User: The target is a DUF493 domain-containing protein from Marinilabiliales: MASQEYDKLLEKLGENKHWPLLYMFKFIAPNEDGKVKQVVSLLPKNGQISYKHTKNLKFVSITCKVKMPSAQSIVDVSSEINKIKGIIAL
The starting binder is a nanobody, numbered sequentially along its chain: QVKLEESGGGSVQAGGSLRLSCAASGHPISGLYVGWFRQVPGKEREGVARIDSGDNRKWYADSVRDRFTISQDNAKNTVYLQMNSLKLEDTAIYYCTLLIFFDDSDDPEPLVWGQGTQVTVSS

Here is the predicted structure of the unmutated complex.
Amino acid sequence: MASQEYDKLLEKLGENKHWPLLYMFKFIAPNEDGKVKQVVSLLPKNGQISYKHTKNLKFVSITCKVKMPSAQSIVDVSSEINKIKGIIAL
Amino acid sequence: QVKLEESGGGSVQAGGSLRLSCAASGHPISGLYVGWFRQVPGKEREGVARIDSGDNRKWYADSVRDRFTISQDNAKNTVYLQMNSLKLEDTAIYYCTLLIFFDDSDDPEPLVWGQGTQVTVSS
């Protein structure tokens, strides 16, 4: 069951007529090996992943640039990652 | 997902006090910075105070130093702004936000904003 928040994302993405779309996923994760690895394991394997650390070293920003085949495929990835406790989606 | 809800705004005479609350849900605030910003109509949003929820380190804008106190209750996932000796120029919409300092910038980056709460100070 998609949440109300994902319905709005799906609507905005539906305005794009050209697919596949180069999409940028961005998440903030606690800097624990388990959390960052969990996020990365759910991201598309062909994505270009980059990391940025906070000054206090407590969090990592994870960016994944990847061509996505559909609006639903973006929502599916985002919804699975948001099940991980402590993750902030940007 | 994380959501922020401000409360405690209202009207008060100059010299009075108000206490604002910022309740976070969906994510613990522990380990993050929480900040208060304010916006006067016709002006840009300005930083008022922030707290590092991890080590309790605090920062205040010069215009509010010694009058405002930021504090936290991690058990309630809430940050407070105690505003004393209020002045007419403190009238604004007050917003709380989650802030993060990345290693490539000296300025904090706001991640999430609350809806804002109005503070009105009258003579």
């Amino acid at each position: 069951m998609a949440s109300q928040e994902y319905d709005k994302l799906l609507e905005k993405l539906g305005e794009n007529k050209h697919w596949p779309l180069l999409y940028m996923f961005k998440f903030i994760a606690p800097n624990e090996d388990g959390k960052v690895k969990q996020v990365v394991s759910l991201l598309p394997k062909n994505g270009q992943i980059s990391y940025k650390h906070t000054k206090n070293l407590k969090f990592v920003s994870i960016t994944c640039k990847v061509k996505m085949p559909s609006a639903q495929s973006i929502v599916d990835v985002s919804s699975e990652i948001n099940k991980i406790k402590g993750i902030i989606a940007l | 997902q994380v959501k922020l809800e401000e409360s405690g705004g209202g009207s008060v005479q100059a010299g009075g006090s108000l206490r604002l609350s910022c309740a976070a849900s969906g994510h613990p605030i522990s380990g993050l910075y929480v900040g208060w910003f304010r916006q006067v109509p016709g002006k840009e949003r300005e930083g008022v105070a922030r707290i590092d929820s991890g080590d309790n380190r605090k920062w205040y804008a010069d215009s509010v130093r010694d009058r405002f106190t930021i504090s936290q209750d991690n058990a309630k996932n809430t940050v407070y702004l105690q505003m004393n000796s209020l002045k007419l120029e403190d009238t604004a919409i007050y917003y709380c936000t989650l802030l993060i300092f990345f290693d490539d910038s000296d300025d904090p980056e706001p991640l999430v904003w609350g809806q804002g709460t109005q503070v009105t100070v009258s003579s």
Where do they meet?

Model: The site includes the target's strand residues Lys26, Ile28, Lys52, His53, Phe59 and Ser61, and loop residues Thr54, Lys55 and Gly86 to Leu90. The binder's CDR3 runs along target residues 52 to 55, while its CDR1 reaches Phe59, Gly86 and Ile88. All structures and binding outcomes here are computed, not measured.

User: If we make Phe102Leu/Ser105Gly in the binder, do we lose affinity?

Model: Yes, predicted affinity falls. In CDR3, Phe102 lies against the target's Ile28, Lys52, Thr54 and Ser61, and the backbone of Ser105 hydrogen-bonds to target Lys55. The variant has no reliable pose. Leucine may cover less surface, or glycine may loosen the loop. The starting sequence remains the working design.

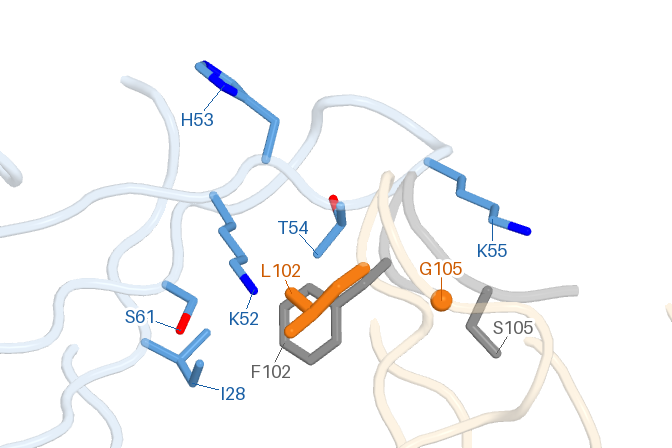
Phe102Leu/Ser105Gly near target Ile28, Lys52 to Lys55 and Ser61, with old side chains gray, new ones orange and target residues blue. Dashes in these pictures mark polar contacts in a single prediction; the text follows the consensus of the predictions, so the two can differ.

User: Explain how Gly31Asp/Ile100Gly changes binding.

Model: It leaves predicted binding about as is. CDR1 position 31 only grazes the target either way. Gly100 gives up isoleucine's packing on target Thr54 and Phe59, and His27, Leu32 and Asp103 also lose contacts. New links may compensate: binder Glu109 pairs with target Lys52, and the Phe102 backbone bonds to target Lys55. Neither mutation is kept.

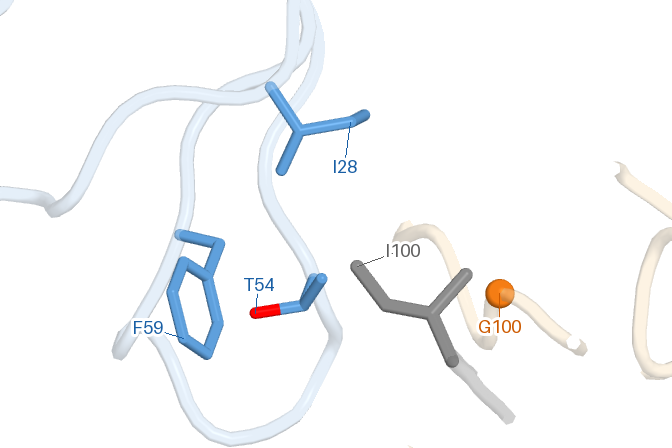
Ile100Gly beside target Ile28, Thr54 and Phe59.

User: Is Phe101Met/Asp106Pro likely to be harmful?

Model: No, likely neutral. In CDR3, Met101 preserves phenylalanine's backbone hydrogen bond and packing with target Lys55. Pro106 gives up aspartate's salt bridge to that lysine, so the bridge seems dispensable here. The working design stands.

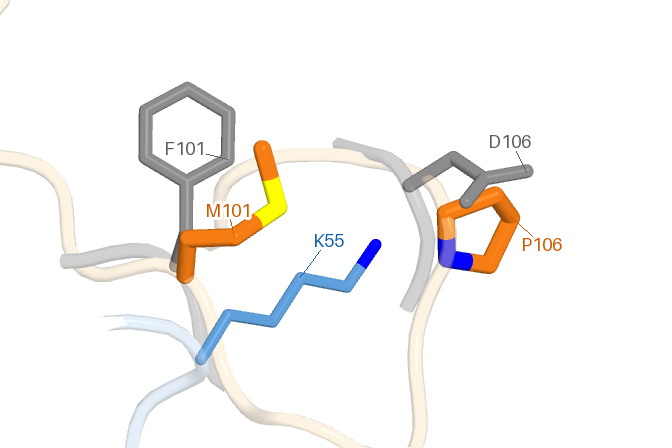
Phe101Met/Asp106Pro beside target Lys55.

User: Might the Gly31Thr/Asp106Tyr variant bind more poorly?

Model: Yes, poorer binding is expected, with no trustworthy pose. Threonine adds bulk near target Lys58 and Phe59, and tyrosine removes the charge facing target Lys55. Since the proline variant tolerates losing that charge, the missing salt bridge alone is an unlikely explanation.

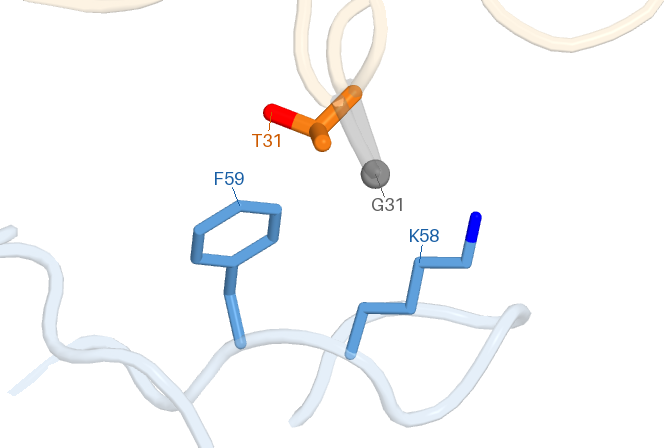
Gly31Thr near target Lys58 and Phe59.

User: After His27Met/Asp104Trp, how well does this binder bind?

Model: Probably far less well than before. His27, in CDR1, hydrogen-bonds to the target's Gly86 backbone and rests on Gly86 and Ile88. Asp104, in CDR3, forms a salt bridge with target Lys52. The replacements cannot reproduce those polar links, and the pose becomes uncertain, but the blame cannot be divided.

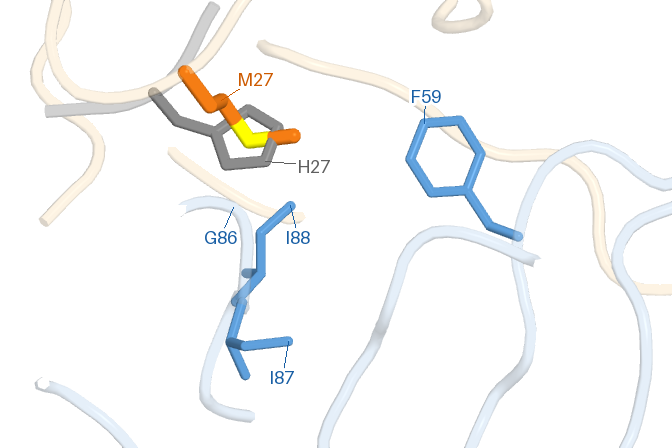
His27Met near target Phe59 and Gly86 to Ile88.

User: If we make Gly54Gln/Ser105Ile, do we lose affinity?

Model: Yes, modelled affinity falls, and no clear pose emerges. Binder Gly54, in CDR2, has no stable target contact, and Ser105 bonds to target Lys55 through its backbone, which isoleucine could also do. The contacts don't explain this loss; altered loop shape is one possibility.

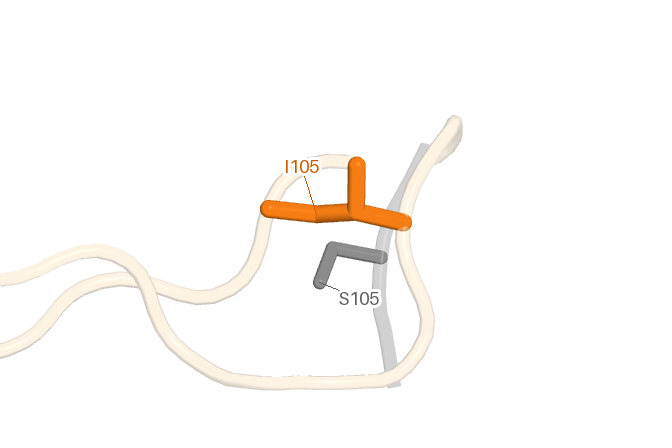
Ser105Ile, with no target residue close enough to be drawn.

User: Briefly, how does Gly31Ser/Leu32Thr change binding?

Model: It erodes predicted binding and leaves the pose unsettled. Gly31 hardly meets the target, but its CDR1 neighbor Leu32 packs against target Phe59. A shorter, more polar threonine may suit that aromatic ring less well, though the serine could contribute too.

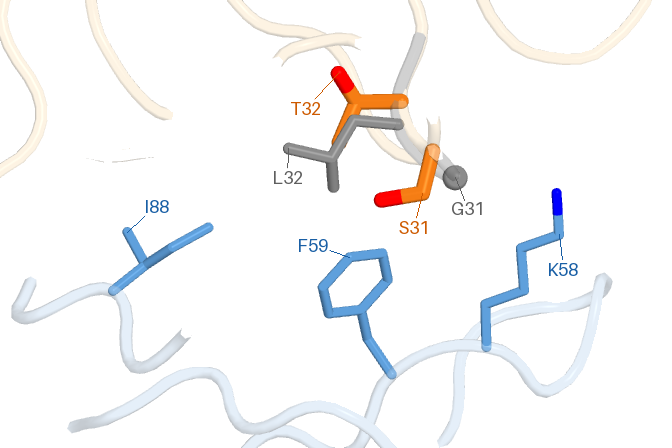
Gly31Ser/Leu32Thr near target Lys58, Phe59 and Ile88.

User: Is Phe102Ala/Asp103Ser likely to hurt binding?

Model: Yes, likely harmful, and no dependable pose is found. Alanine removes the ring that spans target Ile28, Lys52, Thr54 and Ser61. Asp103 pairs backbone to backbone with target His53 and packs on His53 and Lys55. Shrinking both side chains plausibly leaves the middle of CDR3 poorly supported.

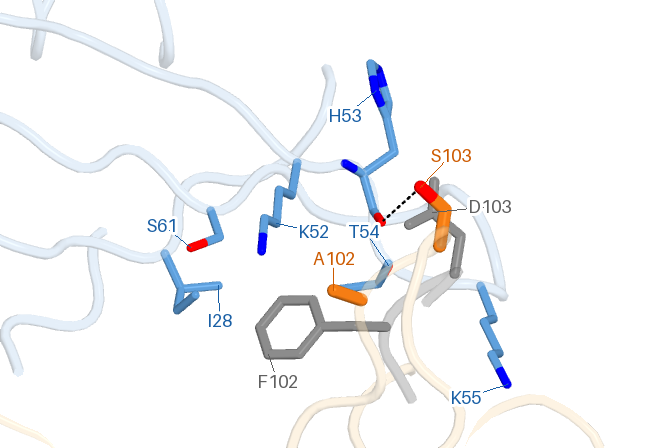
Phe102Ala/Asp103Ser near target Ile28, Lys52 to Lys55 and Ser61.

User: Might Phe102Gln/Asp106Tyr be expected to bind more poorly?

Model: Yes, much poorer binding is expected, without a credible pose. A polar amide replaces the Phe102 ring, and the salt bridge to target Lys55 goes. Each Phe102 replacement so far accompanies a loss, suggesting the ring matters, although Asp106Tyr also appears in another weaker variant.

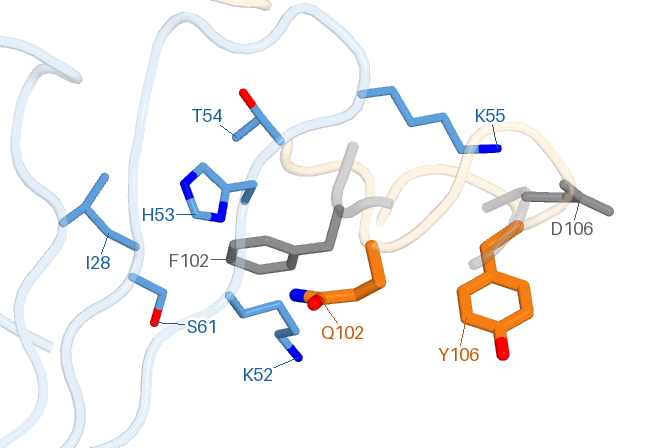
Phe102Gln/Asp106Tyr laid onto the earlier design's pose, near target Ile28, Lys52 to Lys55 and Ser61.

User: After Gly31Ser/Asp103Phe, how well does it bind?

Model: Probably less well, and its placement is uncertain. Phenylalanine puts a bulky, neutral ring where an acid sits by target His53 and Lys55, which may suit this polar stretch poorly. Gly31Ser also occurs in an earlier loss, so it cannot be cleared.

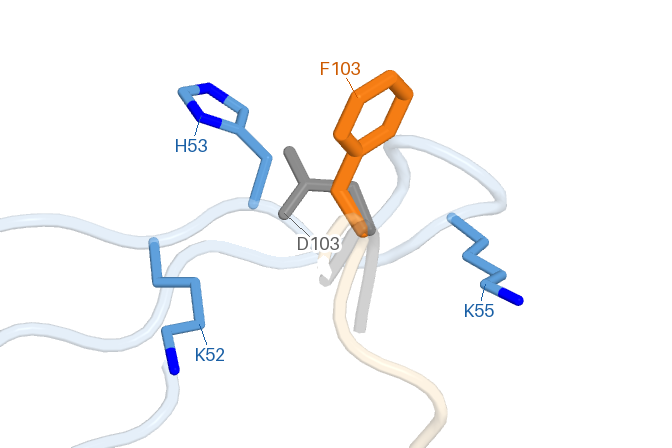
Asp103Phe near target Lys52, His53 and Lys55.

User: If we make His27Phe/Gly31Val, do we lose affinity?

Model: No, predicted affinity is kept. Phe27 loses histidine's hydrogen bond to target Gly86 but still rests on Ile88, while Val31 packs on target Phe59, which glycine only brushes. Binder Leu32 gains target Ile88, Glu109 pairs with Lys52, and Phe102 leaves Ile28. Nonpolar contact may offset the lost bond. The working design is unchanged.

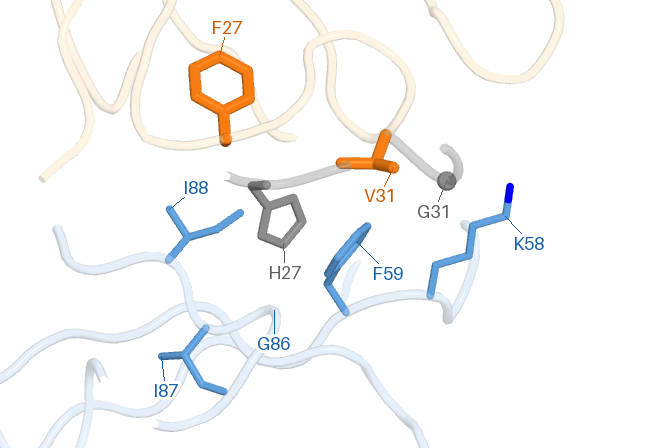
His27Phe/Gly31Val near target Lys58, Phe59 and Gly86 to Ile88.

User: What does Tyr33Phe/Asp106Gly do to binding?

Model: It erodes computed binding, leaving no firm pose. Tyr33, in CDR1, has no lasting target contact, and Gly106 cannot form the salt bridge to target Lys55. The proline variant manages without that bridge, so added CDR3 flexibility or the missing Tyr33 hydroxyl may matter more.

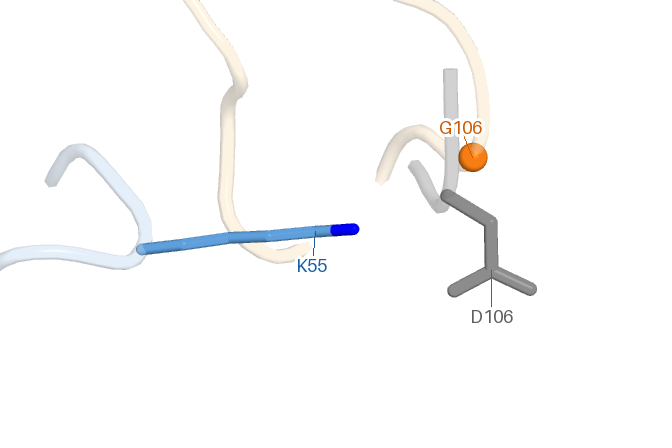
Asp106Gly beside target Lys55.

User: Is Leu32Tyr/Ser105Thr likely to be harmful?

Model: No, likely neutral. Tyr32 extends leucine's contact with target Phe59 to Ile28 and Ile88, but binder Phe102 loses Ile28, so this may be just an exchange. Thr105 retains serine's backbone bond to target Lys55. Neither mutation is carried forward.

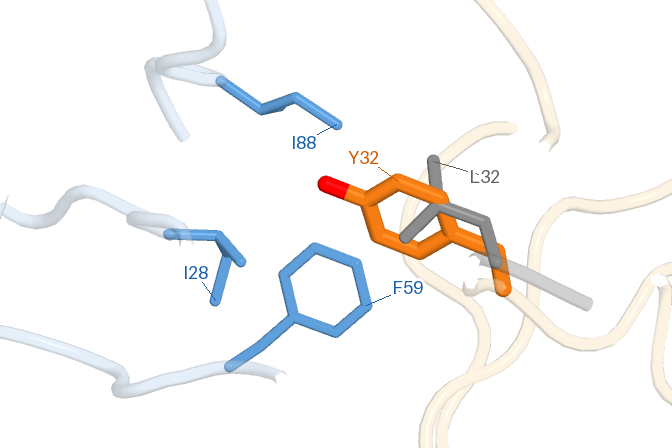
Leu32Tyr beside target Ile28, Phe59 and Ile88.

User: Might the Ser53Ile/Asp103Glu variant bind more poorly?

Model: No; it is predicted to bind better. Binder position 53, in CDR2, makes no steady contact before or after. Glu103 keeps aspartate's backbone pairing and packing with target His53, no longer packs on Lys55, and adds a side-chain hydrogen bond to the His53 backbone. Its longer reach is a plausible cause, though an indirect effect of Ile53 is possible. This becomes the working design.

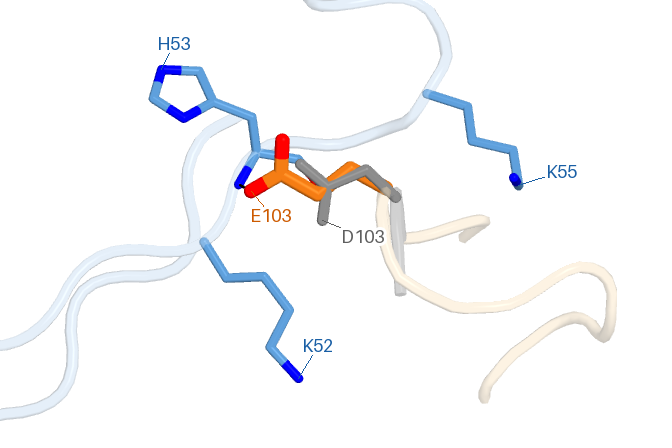
Asp103Glu near target Lys52, His53 and Lys55.

User: After Phe101Tyr/Leu111Pro, how well does it bind?

Model: Probably less well than the new working design. Tyr101 keeps phenylalanine's contacts with target Lys55, and Pro111, late in CDR3, touches target Leu90 as leucine does. However, binder Ile100 loses target Thr54, and Glu103 loses its added bond to His53. Proline may distort the loop, though the tyrosine could also be responsible.

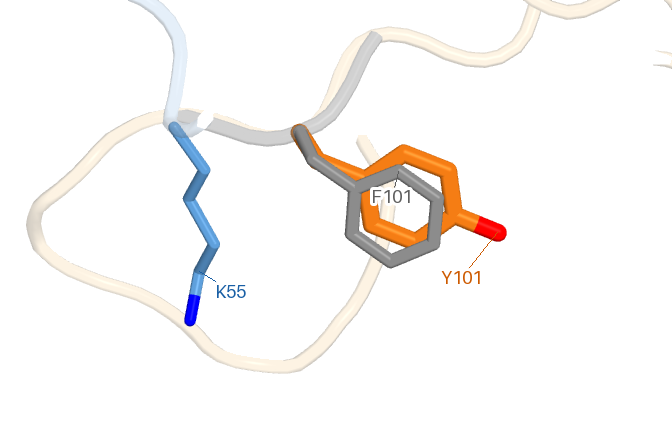
Phe101Tyr beside target Lys55.

User: If we make Ile100Trp/Leu111Glu, do we lose affinity?

Model: No, the prediction is that we gain it. In the working design, Ile100 touches target Ile28 and Thr54; tryptophan's broad ring also covers Phe59 and Ile88, suiting this largely hydrophobic patch. Glu111 keeps the contact with target Leu90, reaches Ile28 and forms a salt bridge with Lys26. Elsewhere, binder Phe102 gains target His53, Glu109 pairs with Lys52, and Phe101 stops packing on Lys55. Either mutation could drive the gain, and both join the working design.

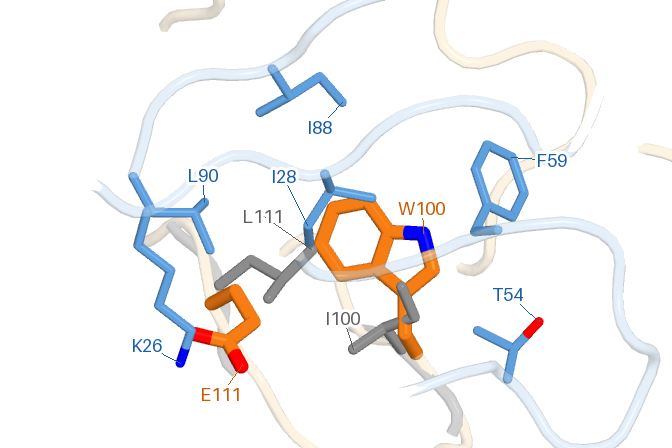
Ile100Trp/Leu111Glu among target Lys26, Ile28, Thr54, Phe59, Ile88 and Leu90.

User: Explain briefly how Ile53Val/Glu111Leu changes binding.

Model: It boosts predicted binding. Binder Val53, like isoleucine, has no steady target contact. Restoring Leu111 gives up target Lys26 and Ile28 but keeps Leu90, and framework Val2 now packs on target Ile88. The contacts don't fully explain the gain, but the Lys26 salt bridge appears unnecessary, hinting that Trp100 matters more in the previous trial. Both mutations are kept.

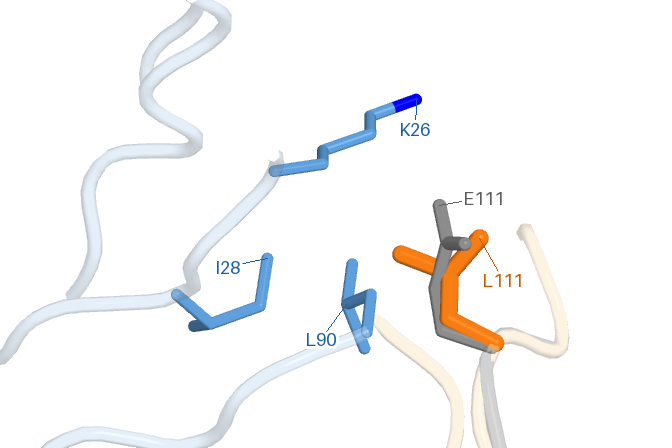
Glu111Leu near target Lys26, Ile28 and Leu90.

User: Is Leu32Tyr/Val112Trp likely to be harmful?

Model: Yes, likely harmful. Tyr32 adds target Ile88 to leucine's Phe59 contact, and Trp112, in CDR3, also packs on Ile88, which valine only skims. Meanwhile, binder His27 loses Ile88, and Gln1 loses its hydrogen bond and packing with target Ala89. With Trp100 already there, the extra rings may crowd the patch. Neither is kept.

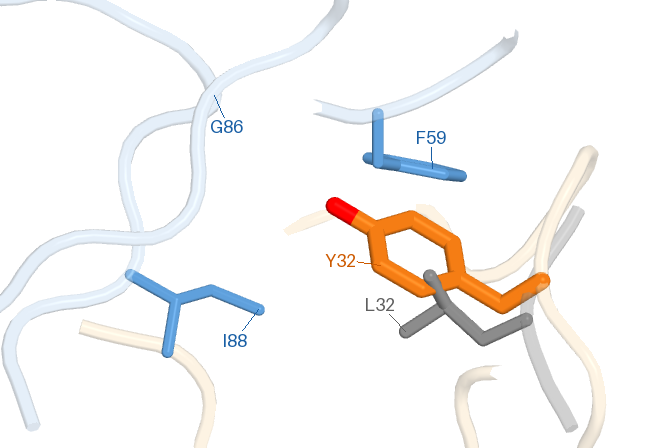
Leu32Tyr near target Phe59, Gly86 and Ile88.

User: Which design is best overall?

Model: The one carrying Ser53Val/Ile100Trp/Asp103Glu relative to the start. It is predicted to bind far better, with a confidently modelled interface.
Its sequence is: QVKLEESGGGSVQAGGSLRLSCAASGHPISGLYVGWFRQVPGKEREGVARIDVGDNRKWYADSVRDRFTISQDNAKNTVYLQMNSLKLEDTAIYYCTLLWFFEDSDDPEPLVWGQGTQVTVSS

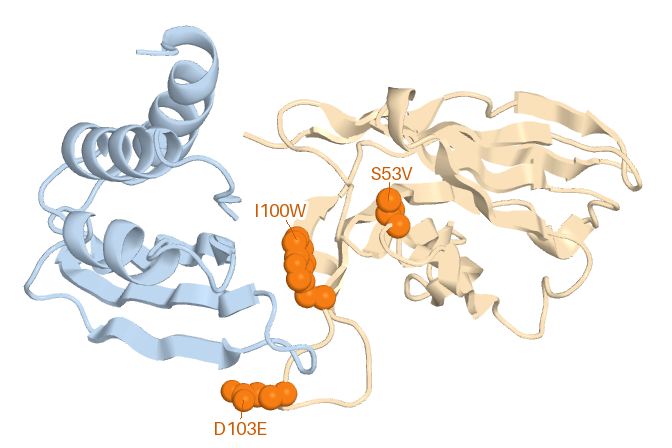
The whole final complex, with the target pale blue, the binder pale orange and side chains that differ from the start as orange spheres.

User: What does this target want from a binder?

Model: The predictions favor a CDR3 that pairs backbones with target His53 and Lys55, through binder positions 103 and 101. They favor phenylalanine at 102, against target residues 52 to 54 and Ser61, and glutamate at 103, reaching the His53 backbone. Binder Asp104 and Glu109 complement target Lys52. Asp106 pairs with Lys55, though proline is tolerated there, as are methionine at 101 and threonine at 105.

On the target's hydrophobic patch, they favor tryptophan at binder position 100, spanning Ile28, Phe59 and Ile88. Around it, binder Leu32 rests on Phe59, Leu111 on Leu90, and a ring at 27, histidine or phenylalanine, on Ile88.

They argue against replacing Phe102 with smaller or polar residues, dropping the acid at 103 or 104, putting glycine at 105 or 106 or proline at 111, and adding more large rings around target Ile88. Because every trial changes two residues, each single-position preference remains an inference.